User: Which surface of the target does this nanobody cover? The target is a RelE/ParE family toxin from a type II toxin-antitoxin system of Bacilli.

Target sequence: MQKIKFEYYDFPEFLKFLDSLQPRDSAKLIEIISKVEKFGLEISKRQKWIKKIDKNLYEIRSINSKNIQRVLYFKILNNKFIITHGFTKKTQKTPKYEITKSKTRRDNYLKRRKNSGNA

Starting nanobody: EVQLVESGGGLVQPGGSLTLSCAASGFTLSNRTMAWYRQAPGKKRELVAGILRNGSTSYMDSVKGRFTISRDNAKNSVYLQMNSLRAEDTAVYYCAAYERRSPEPDYWGQGTLVTVSS

Predicted structure:
């Protein structure tokens, strides 16, 4: 069984995002990311830890009490994914700004990877 | 005056292990996010691992499962256990501390060199 690997588009930014959260919220989010890596996509979808947002755009979902954290990511290979960023959701719908930000980061990343010329 | 002092760097063969230490003075690290960064020659400094105020940890992908960041509040110190070292891990390793809400660390150590070579 191939392990799923998450990399970060901007790891310092993501660490800062985690640091800005309540302790319970950051611990839960880190735990869910680790579970998705360990158990893979089928189990994670069944557990509702992940959801497809758009073509090659997905979210990891964490809820602790009243706080709702989301992490957006995209696929680069079968078992490799890039987390674009995380945010705290204030409403039931993921804000369009967050989706646009994630799509922009995804498109920039894939363009740079293609231009580097390595398979 | 705030100081972060790294130690434990050295020359090690591929597959070997090292423990880096970061002793803090002039502040208490127990309620702060701490991090290890590294910089290889000709490369940008990159975040390797972070430990949050609540003890939760995060790692860059290439070191997951090989490196462990930890904190000892009684010794006011942060550690990086590095196992299964590879040539690509050769770098100057820096301890860093966050104090403000900016995305950049507020304090840096002077660094300790790790060389992984046959």

Reply: It covers a mostly helical surface near the toxin's N-terminus. The target's Phe11, Pro12, Leu15 and Leu18 form a hydrophobic patch, bordered by the charged Lys16 and Asp19. The next helix presents Pro23, Ser26, Ala27, Ile30 and Glu37, and a strand adds Lys5 through Tyr8. The nanobody meets this surface with all three CDR loops and some framework residues. Its numbering is sequential along the chain and follows no antibody scheme.

The structures, and each verdict on tighter, weaker or unchanged binding, are computed rather than measured.

User: With the starting nanobody as the running best, what do Tyr98→Ile and Pro103→Gln do to it?

Reply: The variant is predicted to bind much more weakly. In CDR3, Tyr98 rests against the target's Leu15, whereas isoleucine only grazes target Lys16 and Asp19. Position 103 stays marginal, and the binder's Arg100 gains contact with target Asp19. Lost hydrophobic packing may contribute, but the two mutations cannot be judged separately.

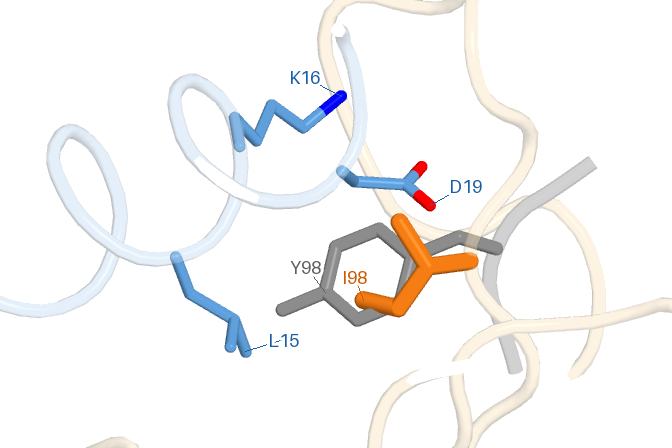
Tyr98→Ile, with the old side chain in gray, the new one in orange, and target Leu15, Lys16 and Asp19 in blue. In every panel, a dashed line is a polar contact in that particular model; some don't hold up in repeat predictions, and the text doesn't count them.

User: What about Gly50→Tyr with Ser56→Leu, in CDR2?

Reply: This pair is predicted to bind far more weakly. Originally Gly50 just brushes the target's Leu15, and Ser56 its Ala27 and Ile30. The variant has no reliable modelled pose, so its contacts are unknown. One possibility is that the space above the glycine cannot hold a ring.

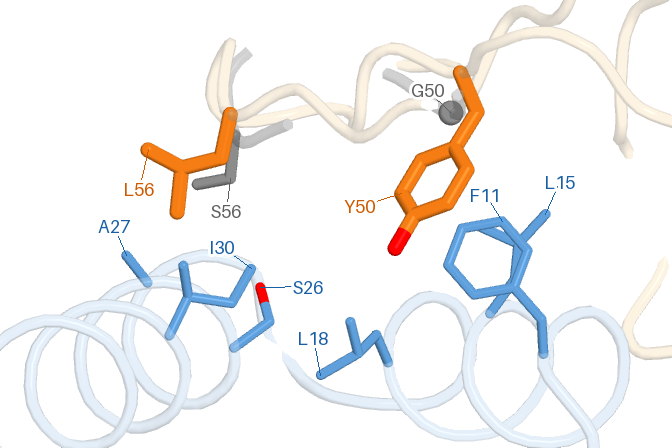
Gly50→Tyr and Ser56→Leu, with target residues including Leu15, Ala27 and Ile30.

User: And Gly50→Trp with Ser58→Leu?

Reply: Again the nanobody is predicted to bind much more weakly. Ser58, also in CDR2, normally lies against the target's Phe11, but this variant cannot be placed with confidence. Both aromatic replacements of Gly50 fit the idea of crowding near target Leu15, although each comes with another mutation.

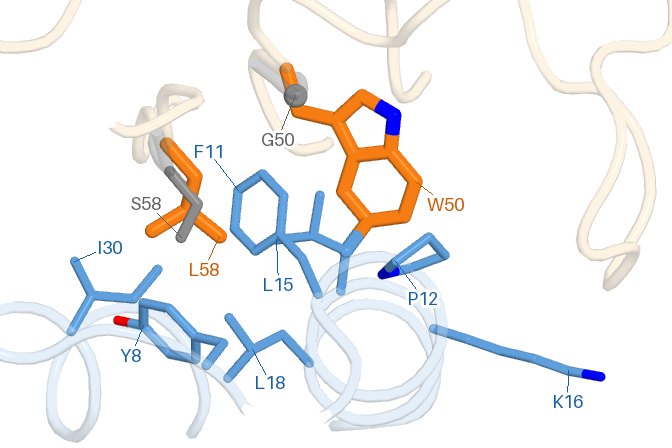
Gly50→Trp and Ser58→Leu, with target residues including Phe11, Leu15 and Leu18.

User: How does Ala35→Tyr with Pro103→Asp fare?

Reply: It is predicted to bind far more weakly. Ala35 in CDR1 lightly touches the target's Leu15, as Pro103 does its Lys16, and no dependable pose emerges after the changes. Aspartate could in principle pair with lysine, but tyrosine may need more room than the alanine site offers.

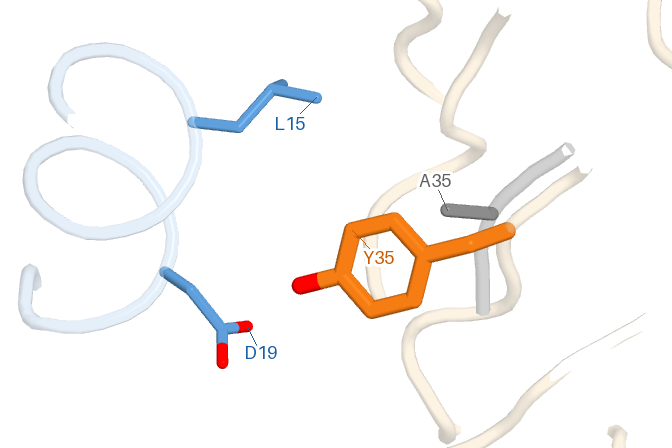
Ala35→Tyr beside target Leu15 and Asp19.

User: What happens with Tyr59→Arg and Pro103→Tyr?

Reply: Predicted binding is much weaker. Tyr59 in CDR2 only skims the target's Tyr8 and Phe11, and Pro103 is similarly peripheral. With such light contacts beforehand and an uncertain pose afterward, the interface does not explain the loss.

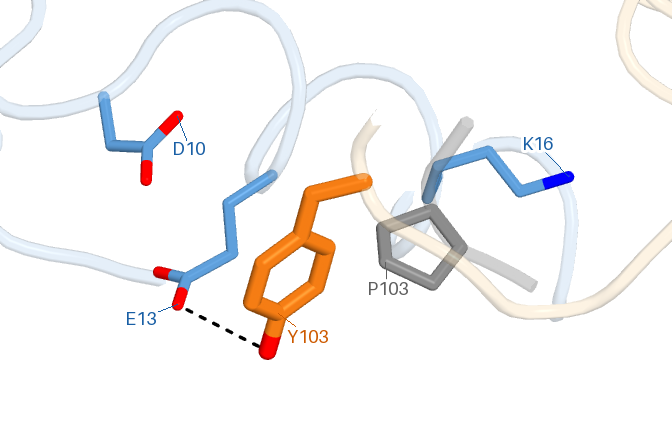
Pro103→Tyr with target Asp10, Glu13 and Lys16.

User: What about Thr33→Asn together with Asn54→Thr?

Reply: The variant is expected to bind far more weakly. Thr33 in CDR1 sits against the target's Leu15 and hydrogen-bonds to its Asp19. Asn54 in CDR2 lies on target Pro23, bonding to that residue's backbone and to target Ser26. The new pose is unresolved. Both replacements remain polar, but hydrogen bonds depend on reach and direction, which these swaps may disturb.

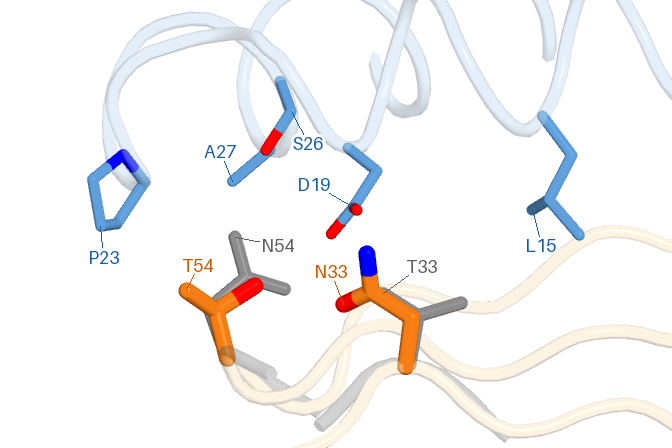
Thr33→Asn and Asn54→Thr, laid onto the running best's pose, with target Leu15, Asp19, Pro23 and Ser26.

User: How does Tyr98→Ile do alongside Arg101→Gly?

Reply: That combination is predicted to bind more weakly. Isoleucine hardly reaches the target's Leu15, where tyrosine makes a firm contact. In CDR3, Arg101 grazes target Lys16, and glycine grazes both Lys16 and Asp19. The binder's Arg100 also loses its backbone hydrogen bond to target Lys16, suggesting a shift in the loop.

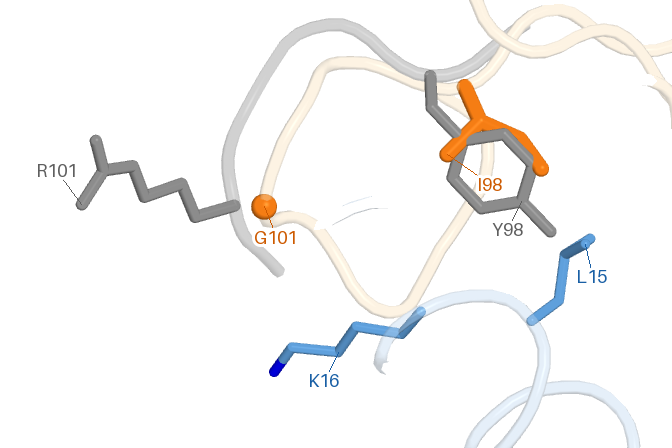
Tyr98→Ile and Arg101→Gly near target Leu15 and Lys16.

User: And Ser56→Gly with Ser102→Tyr?

Reply: The prediction is that it binds much more weakly. Ser102 in CDR3 hydrogen-bonds through its backbone to the target's Lys16, while Ser56 makes only glancing contacts. No trustworthy pose is available for the variant. Glycine might loosen CDR2, or tyrosine might displace CDR3.

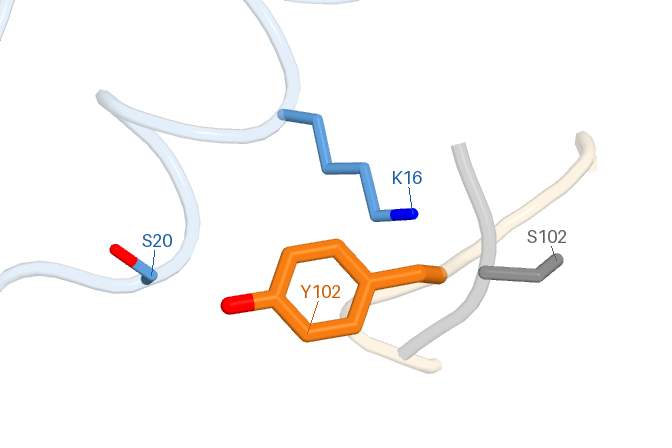
Ser102→Tyr with target Lys16 and Ser20.

User: What do Arg53→Tyr and Tyr59→Trp do?

Reply: Together they give a nanobody predicted to bind far more weakly. Arg53 in CDR2 holds the target's Asp19 through a salt bridge and a hydrogen bond to its backbone. Tyrosine cannot supply that positive charge, a plausible cost, but the variant's placement is uncertain and the larger ring at binder position 59 may also matter.

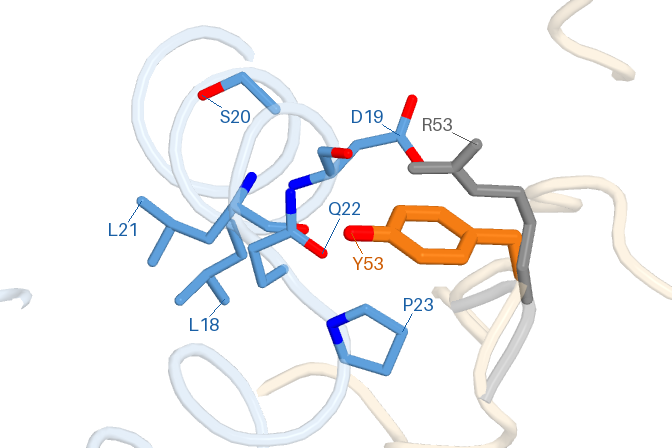
Arg53→Tyr, laid onto the running best's pose, beside target Leu18 through Pro23.

User: What about Ser56→Val with Ser58→Ala?

Reply: This variant is predicted to bind more tightly. Valine settles against the target's Ala27 and Ile30, which serine scarcely reaches, and alanine keeps the contact with target Phe11. Small nonpolar groups probably suit these hydrophobic partners better than hydroxyls do. The visible gain is at position 56, though neither mutation is tested alone. Both carry forward in the new running best.

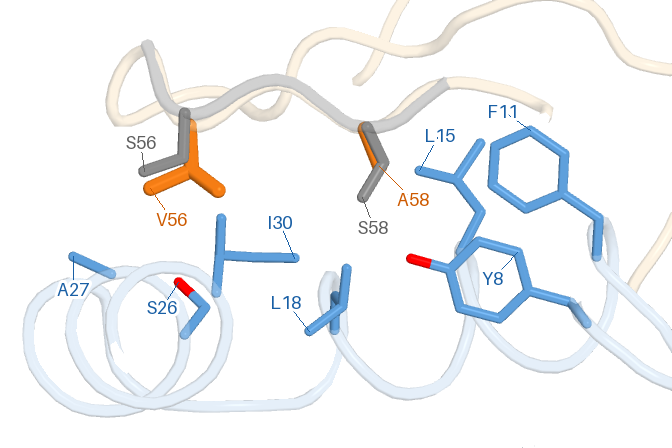
Ser56→Val and Ser58→Ala, with target residues including Phe11, Ala27 and Ile30.

User: From there, what comes of Arg53→Tyr and Ala58→Met?

Reply: The result is predicted to bind more weakly than the running best. Methionine reaches beyond the target's Phe11 to its Tyr8, Phe14, Leu15, Leu18 and Ile30. Tyr53 lies against target Asp19 and Pro23 and bonds to the backbone of target Leu21, but the salt bridge is gone. The binder's Leu52 also trades contact with target Asp19 for Leu15. Broader packing may not repay the lost charge pair, or methionine may itself fit poorly.

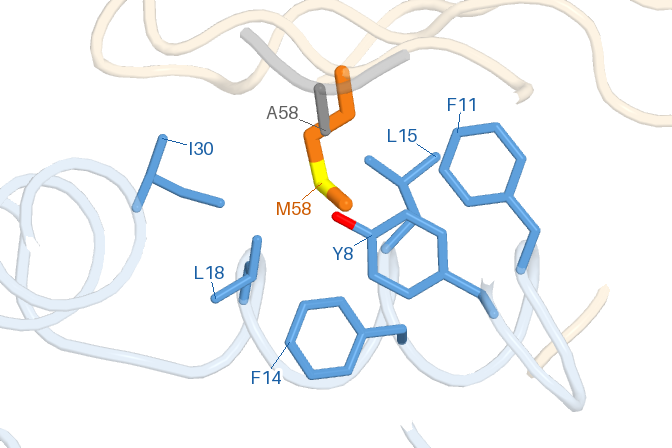
Ala58→Met among target Tyr8, Phe11, Phe14, Leu15, Leu18 and Ile30.

User: How about Leu52→His with Asn54→Gln?

Reply: Modelled binding is far weaker. Leu52 in CDR2 normally rests on the target's Leu18 and Asp19, and the variant finds no convincing pose. Histidine is more polar and differently shaped, while glutamine may overshoot the hydrogen bonds that asparagine makes with target Pro23 and Ser26.

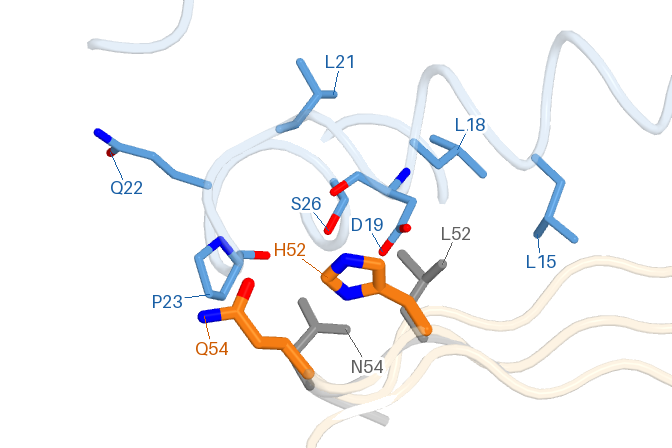
Leu52→His and Asn54→Gln, laid onto the running best's pose, with target Leu18, Asp19, Pro23 and Ser26.

User: And Asn54→Ser with Arg101→Gly?

Reply: It is predicted to bind about as tightly, so the running best stays. Serine keeps contact with the target's Pro23 but loses asparagine's hydrogen bonds, and position 101 remains marginal. Elsewhere, the binder's Leu52 gains packing against target Leu15 as Thr33 loses it, and binder Pro103 meets target Lys16. The hydrogen bonds from position 54 seem dispensable here, or are compensated.

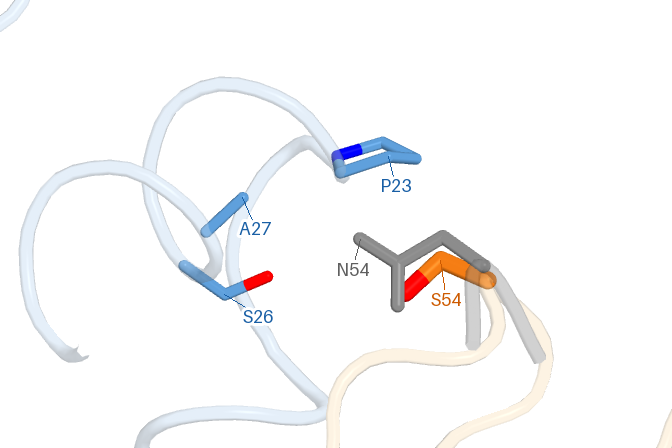
Asn54→Ser beside target Pro23, Ser26 and Ala27.

User: What is the effect of Thr33→Lys with Leu52→Tyr?

Reply: The nanobody is predicted to bind much more weakly. The original residues together cover the target's Leu15, Leu18 and Asp19, and their replacements cannot be reliably positioned. Although lysine could complement that aspartate's charge, two larger side chains may crowd this central region.

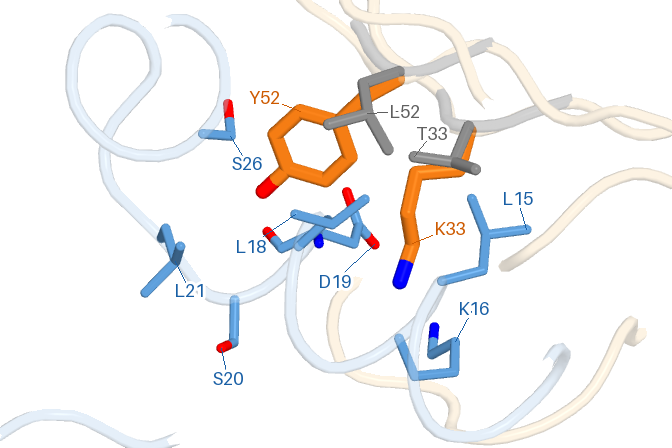
Thr33→Lys and Leu52→Tyr, laid onto the running best's pose, with target residues including Leu15, Leu18 and Asp19.

User: What about Thr57→Ala with Tyr98→Ile?

Reply: This pair is predicted to bind more tightly, and both mutations join the running best. Position 57 in CDR2 only brushes the target's Ile30 either way. Isoleucine retains the packing against target Leu15 and Lys16 that tyrosine has in this background. The new contacts come from the binder's Arg100, which forms a salt bridge with target Asp19, bonds to its backbone and lies against target Ser20.

CDR3 may be settling into a better arrangement. Since Tyr98→Ile also appears in two variants with weaker predicted binding, its value seems to depend on the accompanying residues, and it cannot take sole credit.

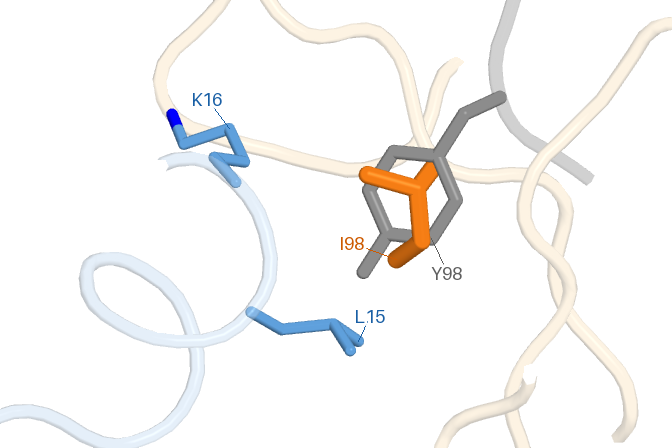
Tyr98→Ile with target Leu15 and Lys16.

User: How do Asn54→Ser and Arg101→Gly behave in this background?

Reply: Here the variant is predicted to bind more weakly. Serine again keeps only its packing against the target's Pro23. Gly101 gains a backbone hydrogen bond to target Lys16, where arginine has no lasting contact. However, the binder's Arg53 loses its bond to the backbone of target Asp19, Arg100 loses its salt bridge, and Ile98 loses its packing against target Leu15. A previously neutral pair now has a cost, perhaps because glycine unsettles the new CDR3 arrangement.

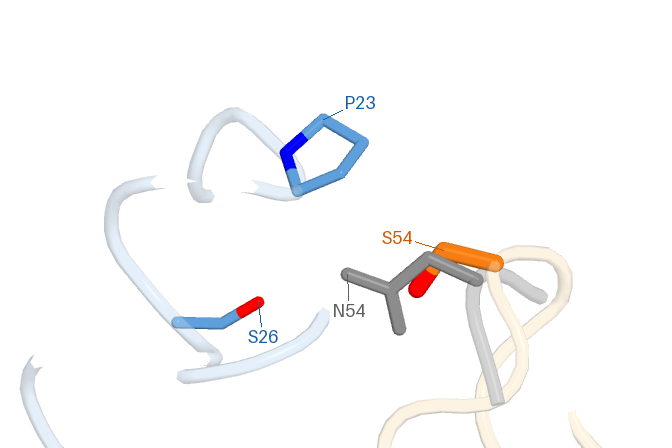
Asn54→Ser with target Pro23 and Ser26.

User: What if Asn54→Ser comes with Ser102→Arg?

Reply: Predicted binding is essentially unchanged, and neither mutation is kept. Ser54 gives up the same hydrogen bonds while staying against the target's Pro23. Arg102 preserves the bond to target Lys16, which uses the binder's backbone and so need not require serine. This points toward Arg101→Gly as the liability in the previous variant, without proving it.

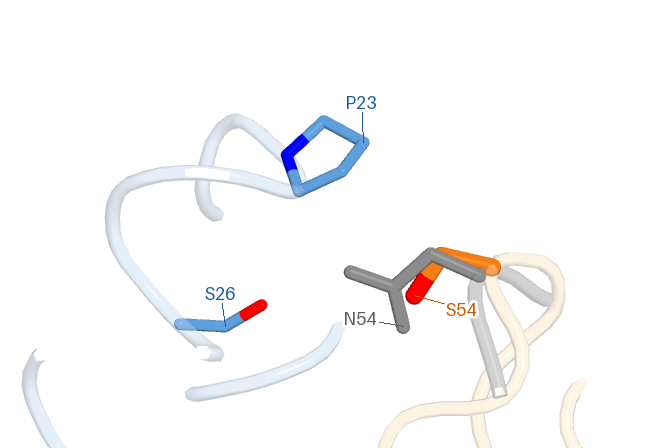
Asn54→Ser near target Pro23 and Ser26.

User: And Ala35→Ile with Arg100→Leu?

Reply: That variant is predicted to bind far more weakly. Leucine cannot reproduce Arg100's salt bridge to the target's Asp19, and isoleucine adds bulk near target Leu15, as tyrosine does at the same position. Either could contribute, but the pose is too uncertain to tell.

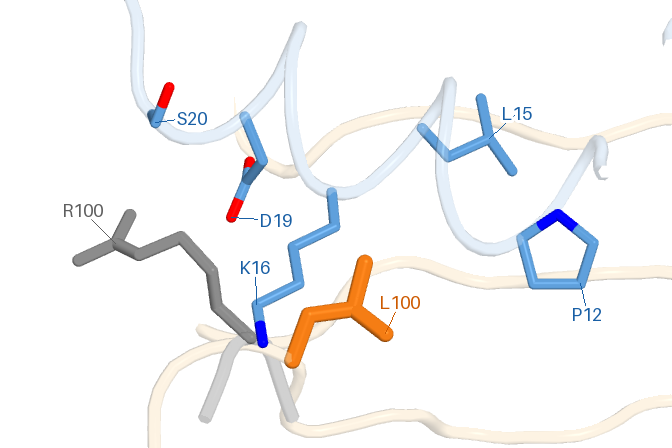
Arg100→Leu, with target residues including Lys16, Asp19 and Ser20.

User: What do Ile98→Thr and Arg101→Gly do?

Reply: With these, the nanobody is expected to bind more weakly. Threonine loses isoleucine's hold on the target's Leu15 and Lys16, and Gly101 merely grazes target Asp19. The binder's Arg100 loses its salt bridge and its contact with target Ser20, while Ser102 loses its bond to target Lys16. A smaller, more polar anchor and a more flexible backbone may together loosen CDR3.

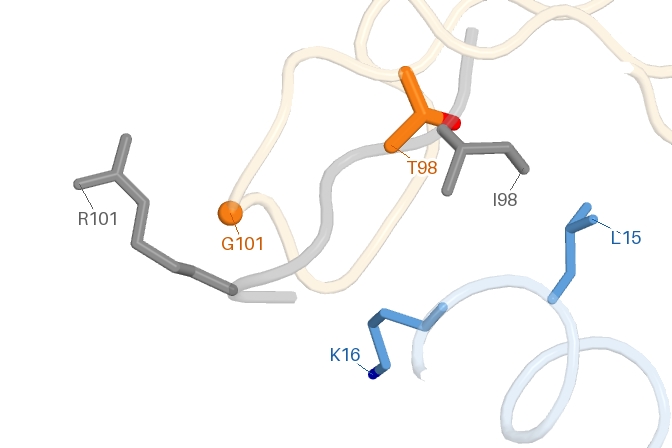
Ile98→Thr and Arg101→Gly with target Leu15 and Lys16.

User: Which design is best overall, and what does this target want from a binder?

Reply: The best carries Ser56→Val, Thr57→Ala, Ser58→Ala and Tyr98→Ile. It is predicted to bind much more tightly than the starting nanobody, with a confidently modelled interface.

Its sequence: EVQLVESGGGLVQPGGSLTLSCAASGFTLSNRTMAWYRQAPGKKRELVAGILRNGVAAYMDSVKGRFTISRDNAKNSVYLQMNSLRAEDTAVYYCAAIERRSPEPDYWGQGTLVTVSS

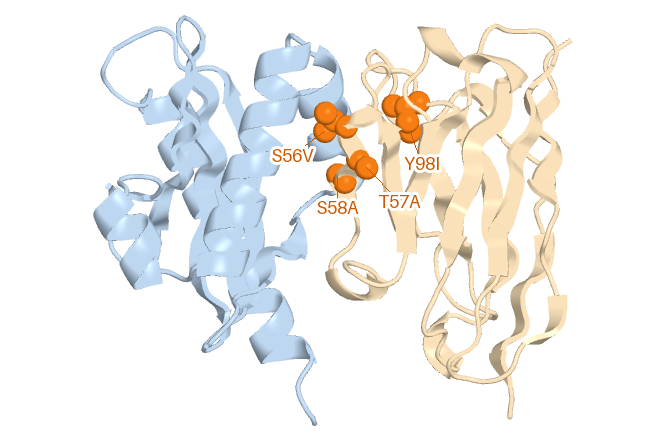
The whole final complex, with the target in pale blue, the binder in pale orange and the side chains that differ from the start as orange spheres.

The predictions favor compact, largely nonpolar coverage of the target's hydrophobic face. Binder Leu47, Ala58 and Met60 cover target Phe11, while binder Thr33, Leu47 and Ile98 meet target Leu15. The binder's Leu52 rests on target Leu18, and its Val56 extends the coverage to target Ala27 and Ile30.

They also favor polar partners around the target's Asp19: a hydrogen bond from binder Thr33 and positive charges from Arg53 and Arg100. At the edges, binder Lys64 pairs with target Glu37, and the backbone of binder Ser102 bonds to target Lys16. Binder position 54 suits a small polar residue against target Pro23, with serine tolerated in some combinations.

The predictions argue against added bulk at binder positions 35 and 50, larger residues at 33 and 52, removing either arginine that pairs with target Asp19, and glycine at 101 once Arg100 makes its salt bridge. These lessons all come from paired mutations, so each needs judging alongside its neighbors.